Researcher: This site on ThiS, a thiamine biosynthesis protein from Saprospira grandis, mixes greasy strands with glycines and charged residues. How can a helical minibinder bury the hydrocarbon while accommodating the polar groups?

The target is MLQDSHTYAIKEPPKLLSSMPNAIQIFLNGQAMSCPQNYSLFQLLQQLKKENEGGLALALNQEVIPKALWANTFLKNQDQVLLITATQGG

The starting binder is SIKEDEEKIKAILEERISFLENNFAKSDDKLYRKALIAVGIDALDEVKGSSEFVRKLYEVILDIYNNADKPKKELDKDIKDFIEEVRKVLQ

The two are predicted to dock like this:
Amino acid sequence: MLQDSHTYAIKEPPKLLSSMPNAIQIFLNGQAMSCPQNYSLFQLLQQLKKENEGGLALALNQEVIPKALWANTFLKNQDQVLLITATQGG
Amino acid sequence: SIKEDEEKIKAILEERISFLENNFAKSDDKLYRKALIAVGIDALDEVKGSSEFVRKLYEVILDIYNNADKPKKELDKDIKDFIEEVRKVLQ
């Protein structure tokens, strides 16, 4: 007697927030995202693969953050981040 | 080569200054406008060692940034005048 192979699973993605016990939520250009607690603006750029890209500006909660301070400016829950890219594309 | 470096510097500067030129006066958003000036500062900071004229332009845009609370019309003129000076380097 064949028991079924009709049990197929559309696997739900893992809940990444629940696997990072101290994750925070921030907003990047209005879009919610999770990141680790104590993430810096520079680490955020690394995650976006933009840490070596010129022509970027970052603002945090209505304040422009100079490039020299990106590595030492740390995100908190519900922070509003604005990323501006001043490249026209190639 | 030195000629390749100069052309690369000019291309980067042209791209960033054109972005500022095309977007600054069209916006009324004070945060966005200040962020655009910061992009210009960073562009000139990347190349400020190339000549004394470029270094002076870097100081000019820094001063514009530090006095960006002035009325929009005046700030727009400052940015327009600044861009005209940068374009002399690009020629």

Modeller: Its first two helices lie against those strands and the adjoining loops. Every structure and binding effect here is computed, with none measured. Each variant is compared with the parent, the best design so far.

Researcher: Does A38S with E46T improve binding over the parent?

Modeller: No, predicted binding is on a par, so the parent stays. On binder helix 2, Ala38 grazes target Val64, and serine adds only a brush with Ala57. Threonine loses Glu46's faint contact with target Gly54 and Gly55. Both positions seem peripheral.

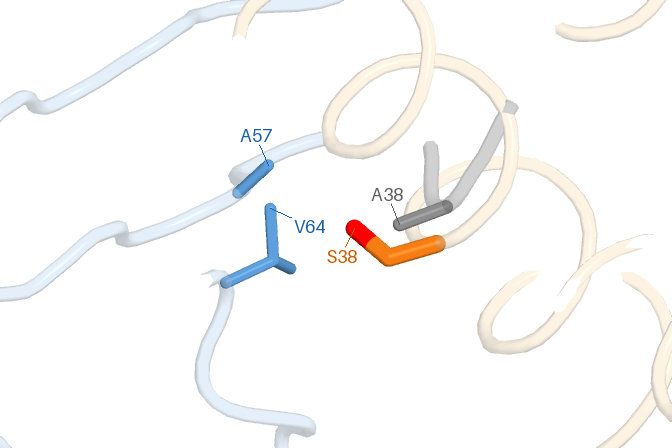
A38S beside target Ala57 and Val64, with the old side chain gray, the new one orange and target residues blue. These views use one predicted model apiece and draw its polar contacts as dashes; only those that persist from model to model count as bonds in the text.

Researcher: Tell me if A43L compromises binding.

Modeller: No, predicted binding is intact, and the parent stands. Neither side chain at this helix 2 position steadily touches the target, so the extra hydrocarbon apparently buys nothing.

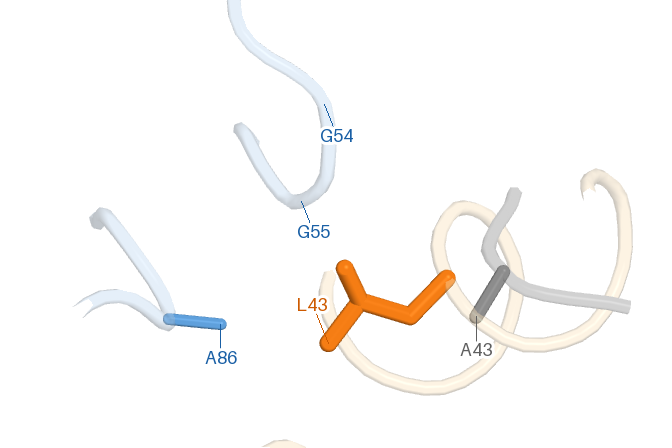
A43L with target Gly54, Gly55 and Ala86.

Researcher: L36Y: keep or toss?

Modeller: Keep; predicted binding improves greatly, making this the parent. From helix 2, leucine only grazes target Ile84, whereas tyrosine rests against it. Binder Ala35 loses its packing there, but binder Asp42 gains a hydrogen bond to the target's Gly55 backbone and a salt bridge to Lys67. The broad ring may settle the whole helix.

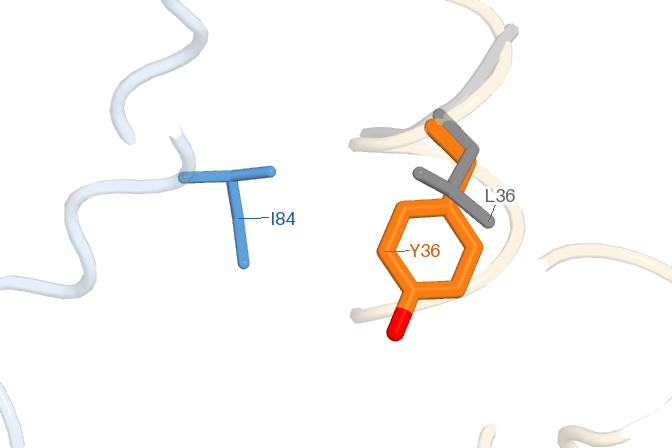
L36Y beside target Ile84.

Researcher: Which way does K34D shift affinity?

Modeller: Sharply downward in the prediction, with no reliable binding arrangement. Binder Lys34, in helix 2, lays its long chain against target Val64. Aspartate is probably too short to replace it, and brings negative charge toward the loop carrying target Glu63.

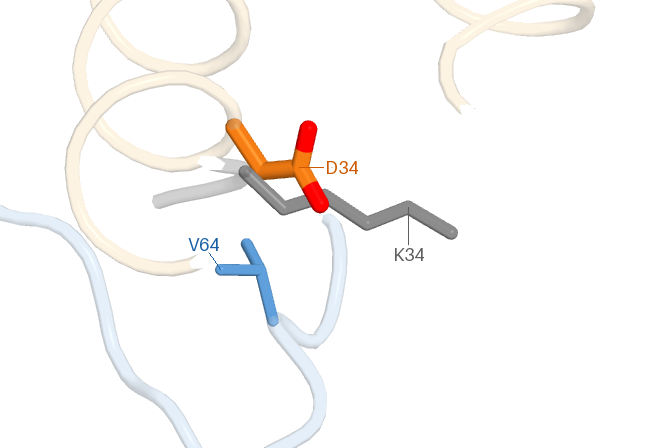
K34D beside target Val64.

Researcher: Does D42R bind better than the parent?

Modeller: No, predicted binding declines steeply, and the pose becomes uncertain. Arginine replaces the carboxylate that pairs with target Lys67 and bonds to the Gly55 backbone. An attraction plausibly becomes a repulsion.

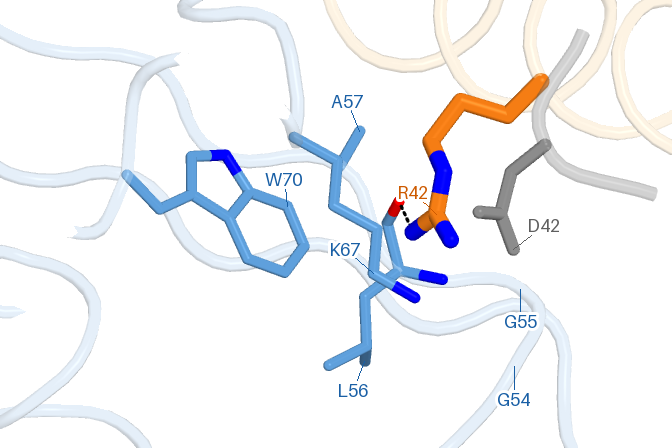
D42R with target Gly54, Gly55, Leu56, Ala57, Lys67 and Trp70.

Researcher: Is binding compromised by L31A with Y32V?

Modeller: Yes, severely in the prediction, which finds no convincing placement. On binder helix 2, Leu31 covers target Ala59, Gln62, Glu63 and Leu82, while Tyr32 covers Leu82 and Ile84. Shrinking both probably exposes this patch, though their shares cannot be separated.

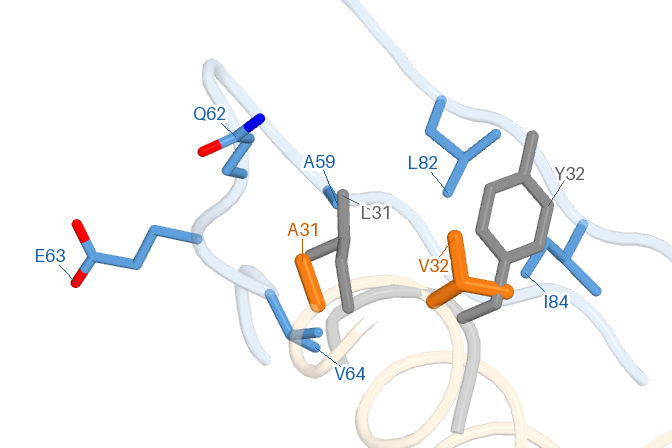
L31A and Y32V with target Ala59, Gln62, Glu63, Val64, Leu82 and Ile84.

Researcher: Keep or toss Y32F with K34R?

Modeller: Toss; predicted binding is far worse. Phenylalanine retains tyrosine's contacts with target Leu82 and Ile84, but arginine only skims Val64. Binder Asp42 gains packing on target Lys67, yet binder Arg16, Phe19 and Leu31 lose contacts with target Gly54, Ile84 and Leu82, respectively. Either conservative substitution could be disturbing the wider fit.

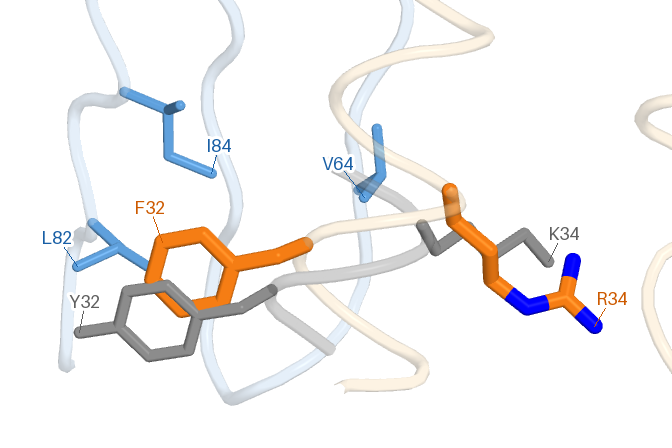
Y32F and K34R with target Val64, Leu82 and Ile84.

Researcher: Predict the direction of affinity for F19H.

Modeller: Downward; affinity likely drops. Phe19, on binder helix 1, spans target Ile84, Thr85 and Ala86. Histidine keeps Ala86 and hydrogen-bonds to the Thr85 backbone but gives up Ile84, and binder Arg16 loses its bond to target Gly54. The new polar contact apparently cannot repay those losses.

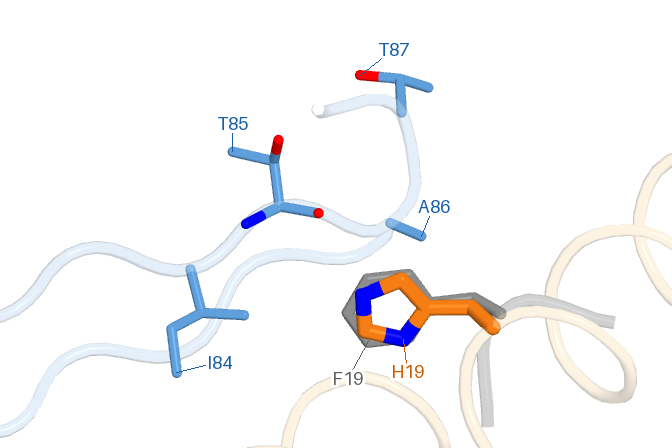
F19H with target Ile84, Thr85, Ala86 and Thr87.

Researcher: Is L31I with Y32W an improvement on the parent?

Modeller: No, predicted binding falls a long way, without a dependable pose. Both remain hydrophobic, but isoleucine branches nearer the backbone and tryptophan is bulkier. The patch from target Ala59 to Leu82 and Ile84 may demand a particular shape at either position.

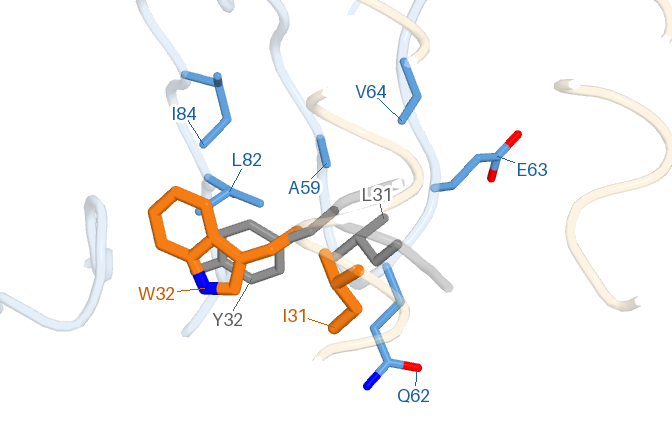
L31I and Y32W with target Ala59, Gln62, Glu63, Val64, Leu82 and Ile84.

Researcher: Do L31K and Y32V together compromise binding?

Modeller: Yes, the predicted loss is large, and docking is uncertain. Lysine puts a charge where leucine meets target Ala59 and Leu82, while valine removes the ring over Ile84. Both variants containing Y32V fare badly, but neither isolates it.

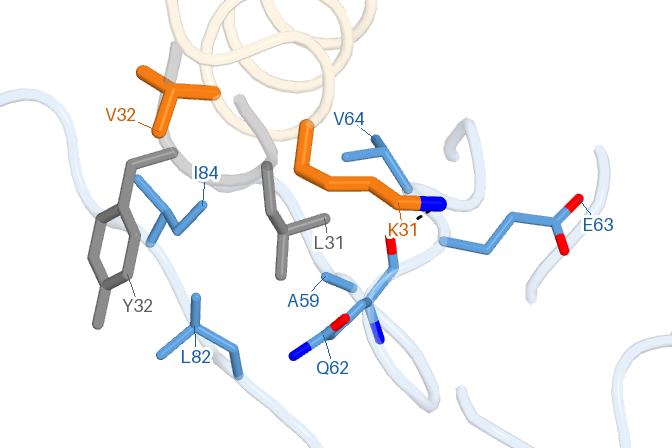
L31K and Y32V with target Ala59, Gln62, Glu63, Val64, Leu82 and Ile84.

Researcher: A35L with S50L: keep or toss?

Modeller: Keep; predicted binding improves greatly, and this becomes the parent. Binder Ala35 hardly reaches the target, whereas leucine nestles among target Ala57, Leu58, Ala59, Val64, Leu82 and Ile84. A few contacts go, including binder Lys34's with target Val64. Position 50, also in helix 2, makes no steady target contact either way, so filling the hollow is the likelier cause, though the substitutions come together.

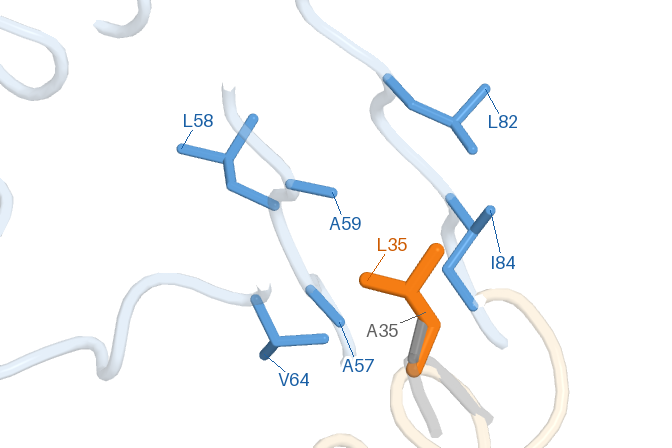
A35L among target Ala57, Leu58, Ala59, Val64, Leu82 and Ile84.

Researcher: Where does affinity go with F19I and Y36V?

Modeller: Far downward in the prediction, leaving no trustworthy pose. Both binder rings lie against target Ile84, and Phe19 also reaches Thr85 and Ala86. Smaller, branched replacements probably cannot cover that surface.

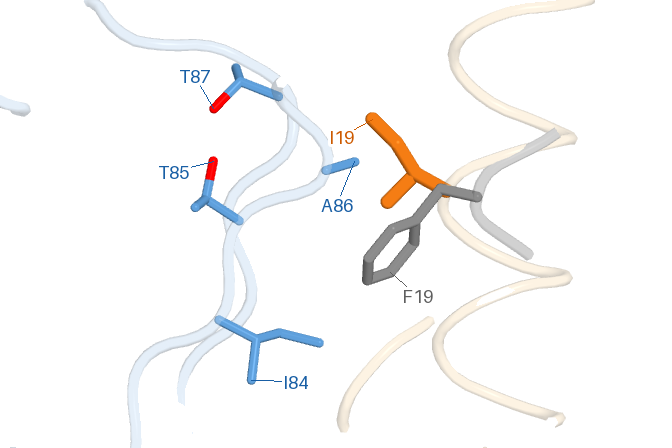
F19I, laid onto the parent's pose, with target Ile84, Thr85, Ala86 and Thr87.

Researcher: Does S27E improve on the parent's binding?

Modeller: No, predicted binding declines sharply, and the placement is unreliable. Ser27 sits in the binder loop before helix 2 without steady target contact, so contacts do not explain this. Serine might help shape the loop.

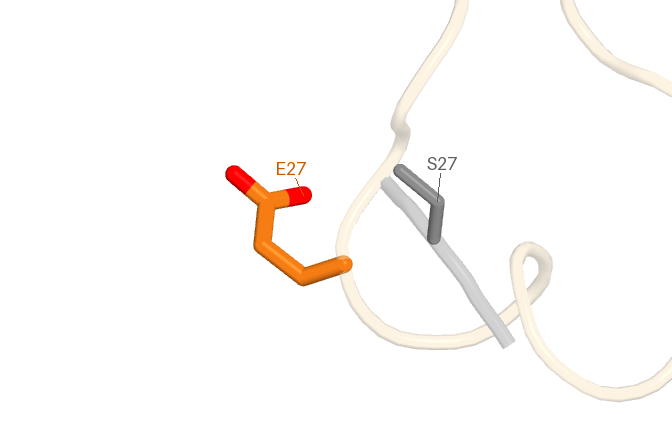
S27E, laid onto the parent's pose, with no target residue close enough to draw.

Researcher: Tell me whether E15K with A43L compromises binding.

Modeller: Yes, predicted binding is weaker. On binder helix 1, lysine loses Glu15's light touch on target Ala86 and Thr87. Leu43 now reaches target Gly55 and Ala86, and binder Val39 and Asp42 gain contacts too, but binder Arg16 leaves target Gly54 and Gly55. A43L alone is neutral on an earlier parent, which casts suspicion on E15K without settling it.

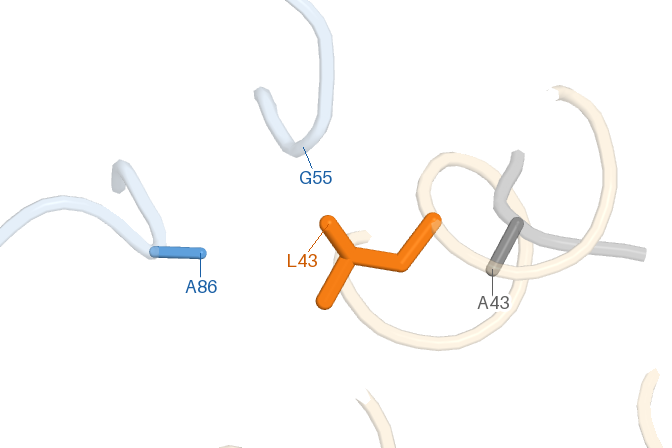
A43L beside target Gly55 and Ala86.

Researcher: Is L35Y one to keep or toss?

Modeller: Toss; predicted binding is much worse, with no credible arrangement. The hollow between target Ala57, Val64 and Ile84 accommodates leucine, but a long, rigid ring with a hydroxyl probably does not fit.

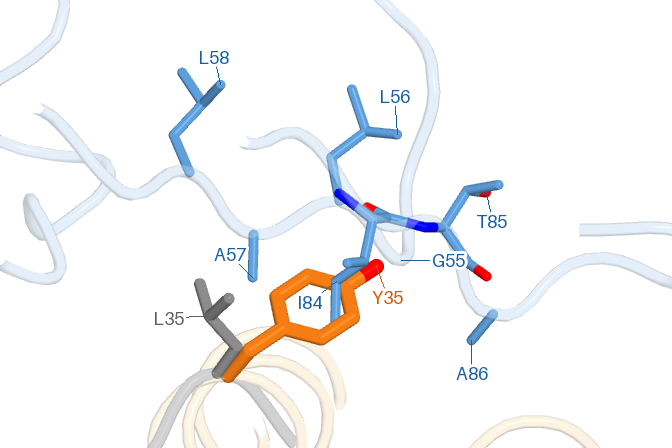
L35Y, laid onto the parent's pose, with target Gly55, Leu56, Ala57, Leu58, Ile84, Thr85 and Ala86.

Researcher: And which direction does affinity take with L35A?

Modeller: Steeply downward, by prediction, and the pose is uncertain. A methyl group presumably leaves the hollow unfilled. Because binder Leu50 remains, this reversal isolates Leu35 as necessary for the earlier gain.

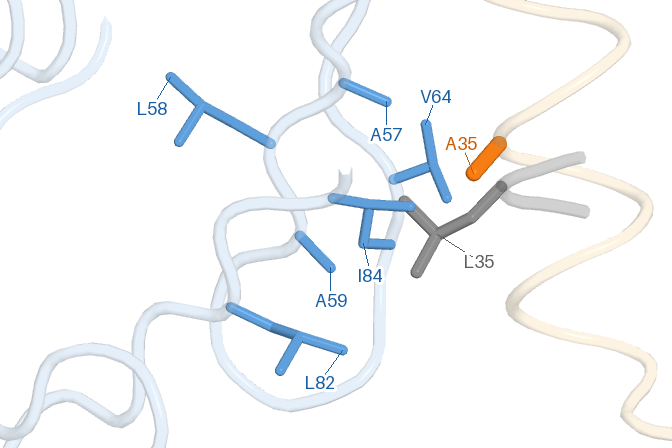
L35A among target Ala57, Leu58, Ala59, Val64, Leu82 and Ile84.

Researcher: Compared with the parent, does F19L bind better?

Modeller: No, predicted binding declines greatly. Leucine holds target Ala86 but loses Ile84 and Thr85, and binder Val39's new contact with target Gly55 does not compensate. Taken with histidine, this suggests the position needs both a flat ring and a nonpolar face.

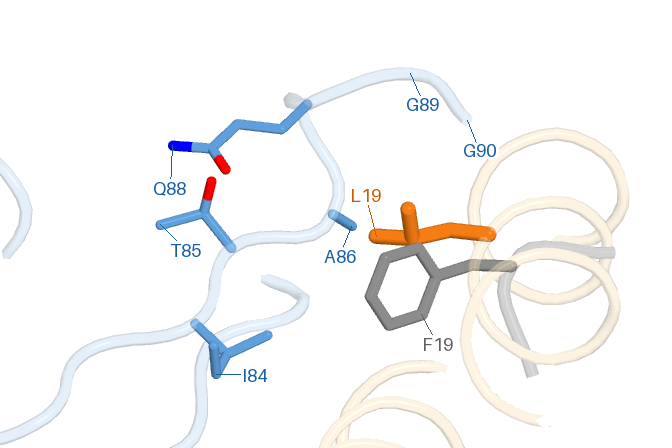
F19L with target Ile84, Thr85, Ala86, Gln88, Gly89 and Gly90.

Researcher: Does S27E with E46Q compromise binding?

Modeller: Yes, heavily in the prediction, with no settled pose. Glutamine removes the charge from binder Glu46, which only brushes target Gly54. S27E alone does similar damage, so little can be inferred about E46Q.

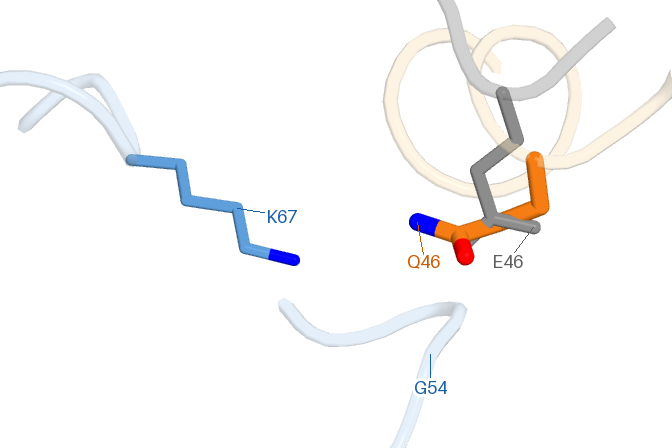
E46Q with target Gly54 and Lys67.

Researcher: S18D with S27E: keep or toss?

Modeller: Toss; predicted binding worsens greatly, again without a reliable pose. Neither binder Ser18, in helix 1, nor Ser27 steadily touches the target. S27E could account for the loss, leaving the aspartate's effect unknown.

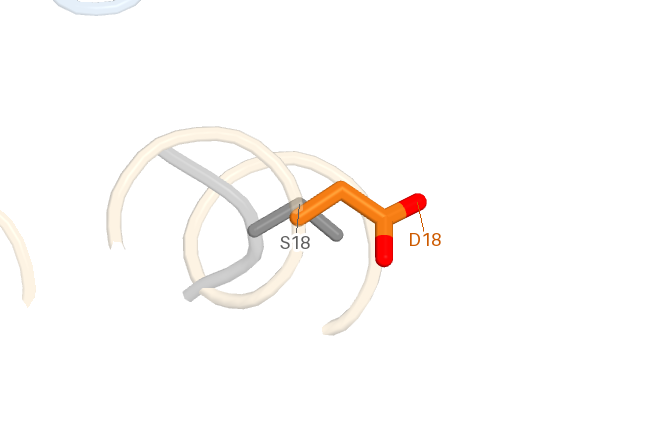
S18D, laid onto the parent's pose, with no target residue close enough to draw.

Researcher: Which design is best overall?

Modeller: The one carrying L36Y, A35L and S50L. It is predicted to bind far better than the start, with a confidently modelled interface.

Its sequence is SIKEDEEKIKAILEERISFLENNFAKSDDKLYRKLYIAVGIDALDEVKGLSEFVRKLYEVILDIYNNADKPKKELDKDIKDFIEEVRKVLQ

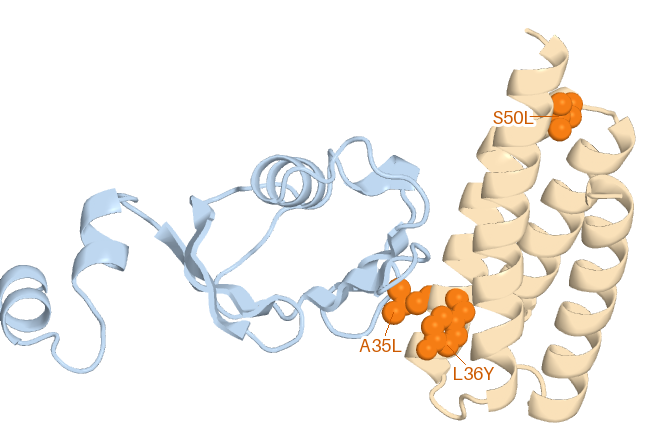
The final complex, with the target pale blue, the binder pale orange and side chains that differ from the start as orange spheres.

Researcher: What does this target want from a binder?

Modeller: The predictions favor close hydrophobic cover of its strands. Binder position 35 suits leucine, which fills the central hollow where alanine seems too small and tyrosine too large. Around it, they favor binder Phe19, Tyr32 and Tyr36 against target Ile84, and binder Leu31 against target Ala59 and Gln62, though positions 31 and 32 are only tested in paired substitutions. Binder Val39 also meets target Ile84, and Tyr65, from helix 3, meets target Val64.

At the rim, they favor binder Asp42 opposite target Lys67, with binder Arg16 lying over the target's glycine loop. They argue against reversing the charge at binder positions 34 or 42, replacing the phenyl ring at 19, or putting glutamate at 27, even though that loop position makes no steady contact with the target.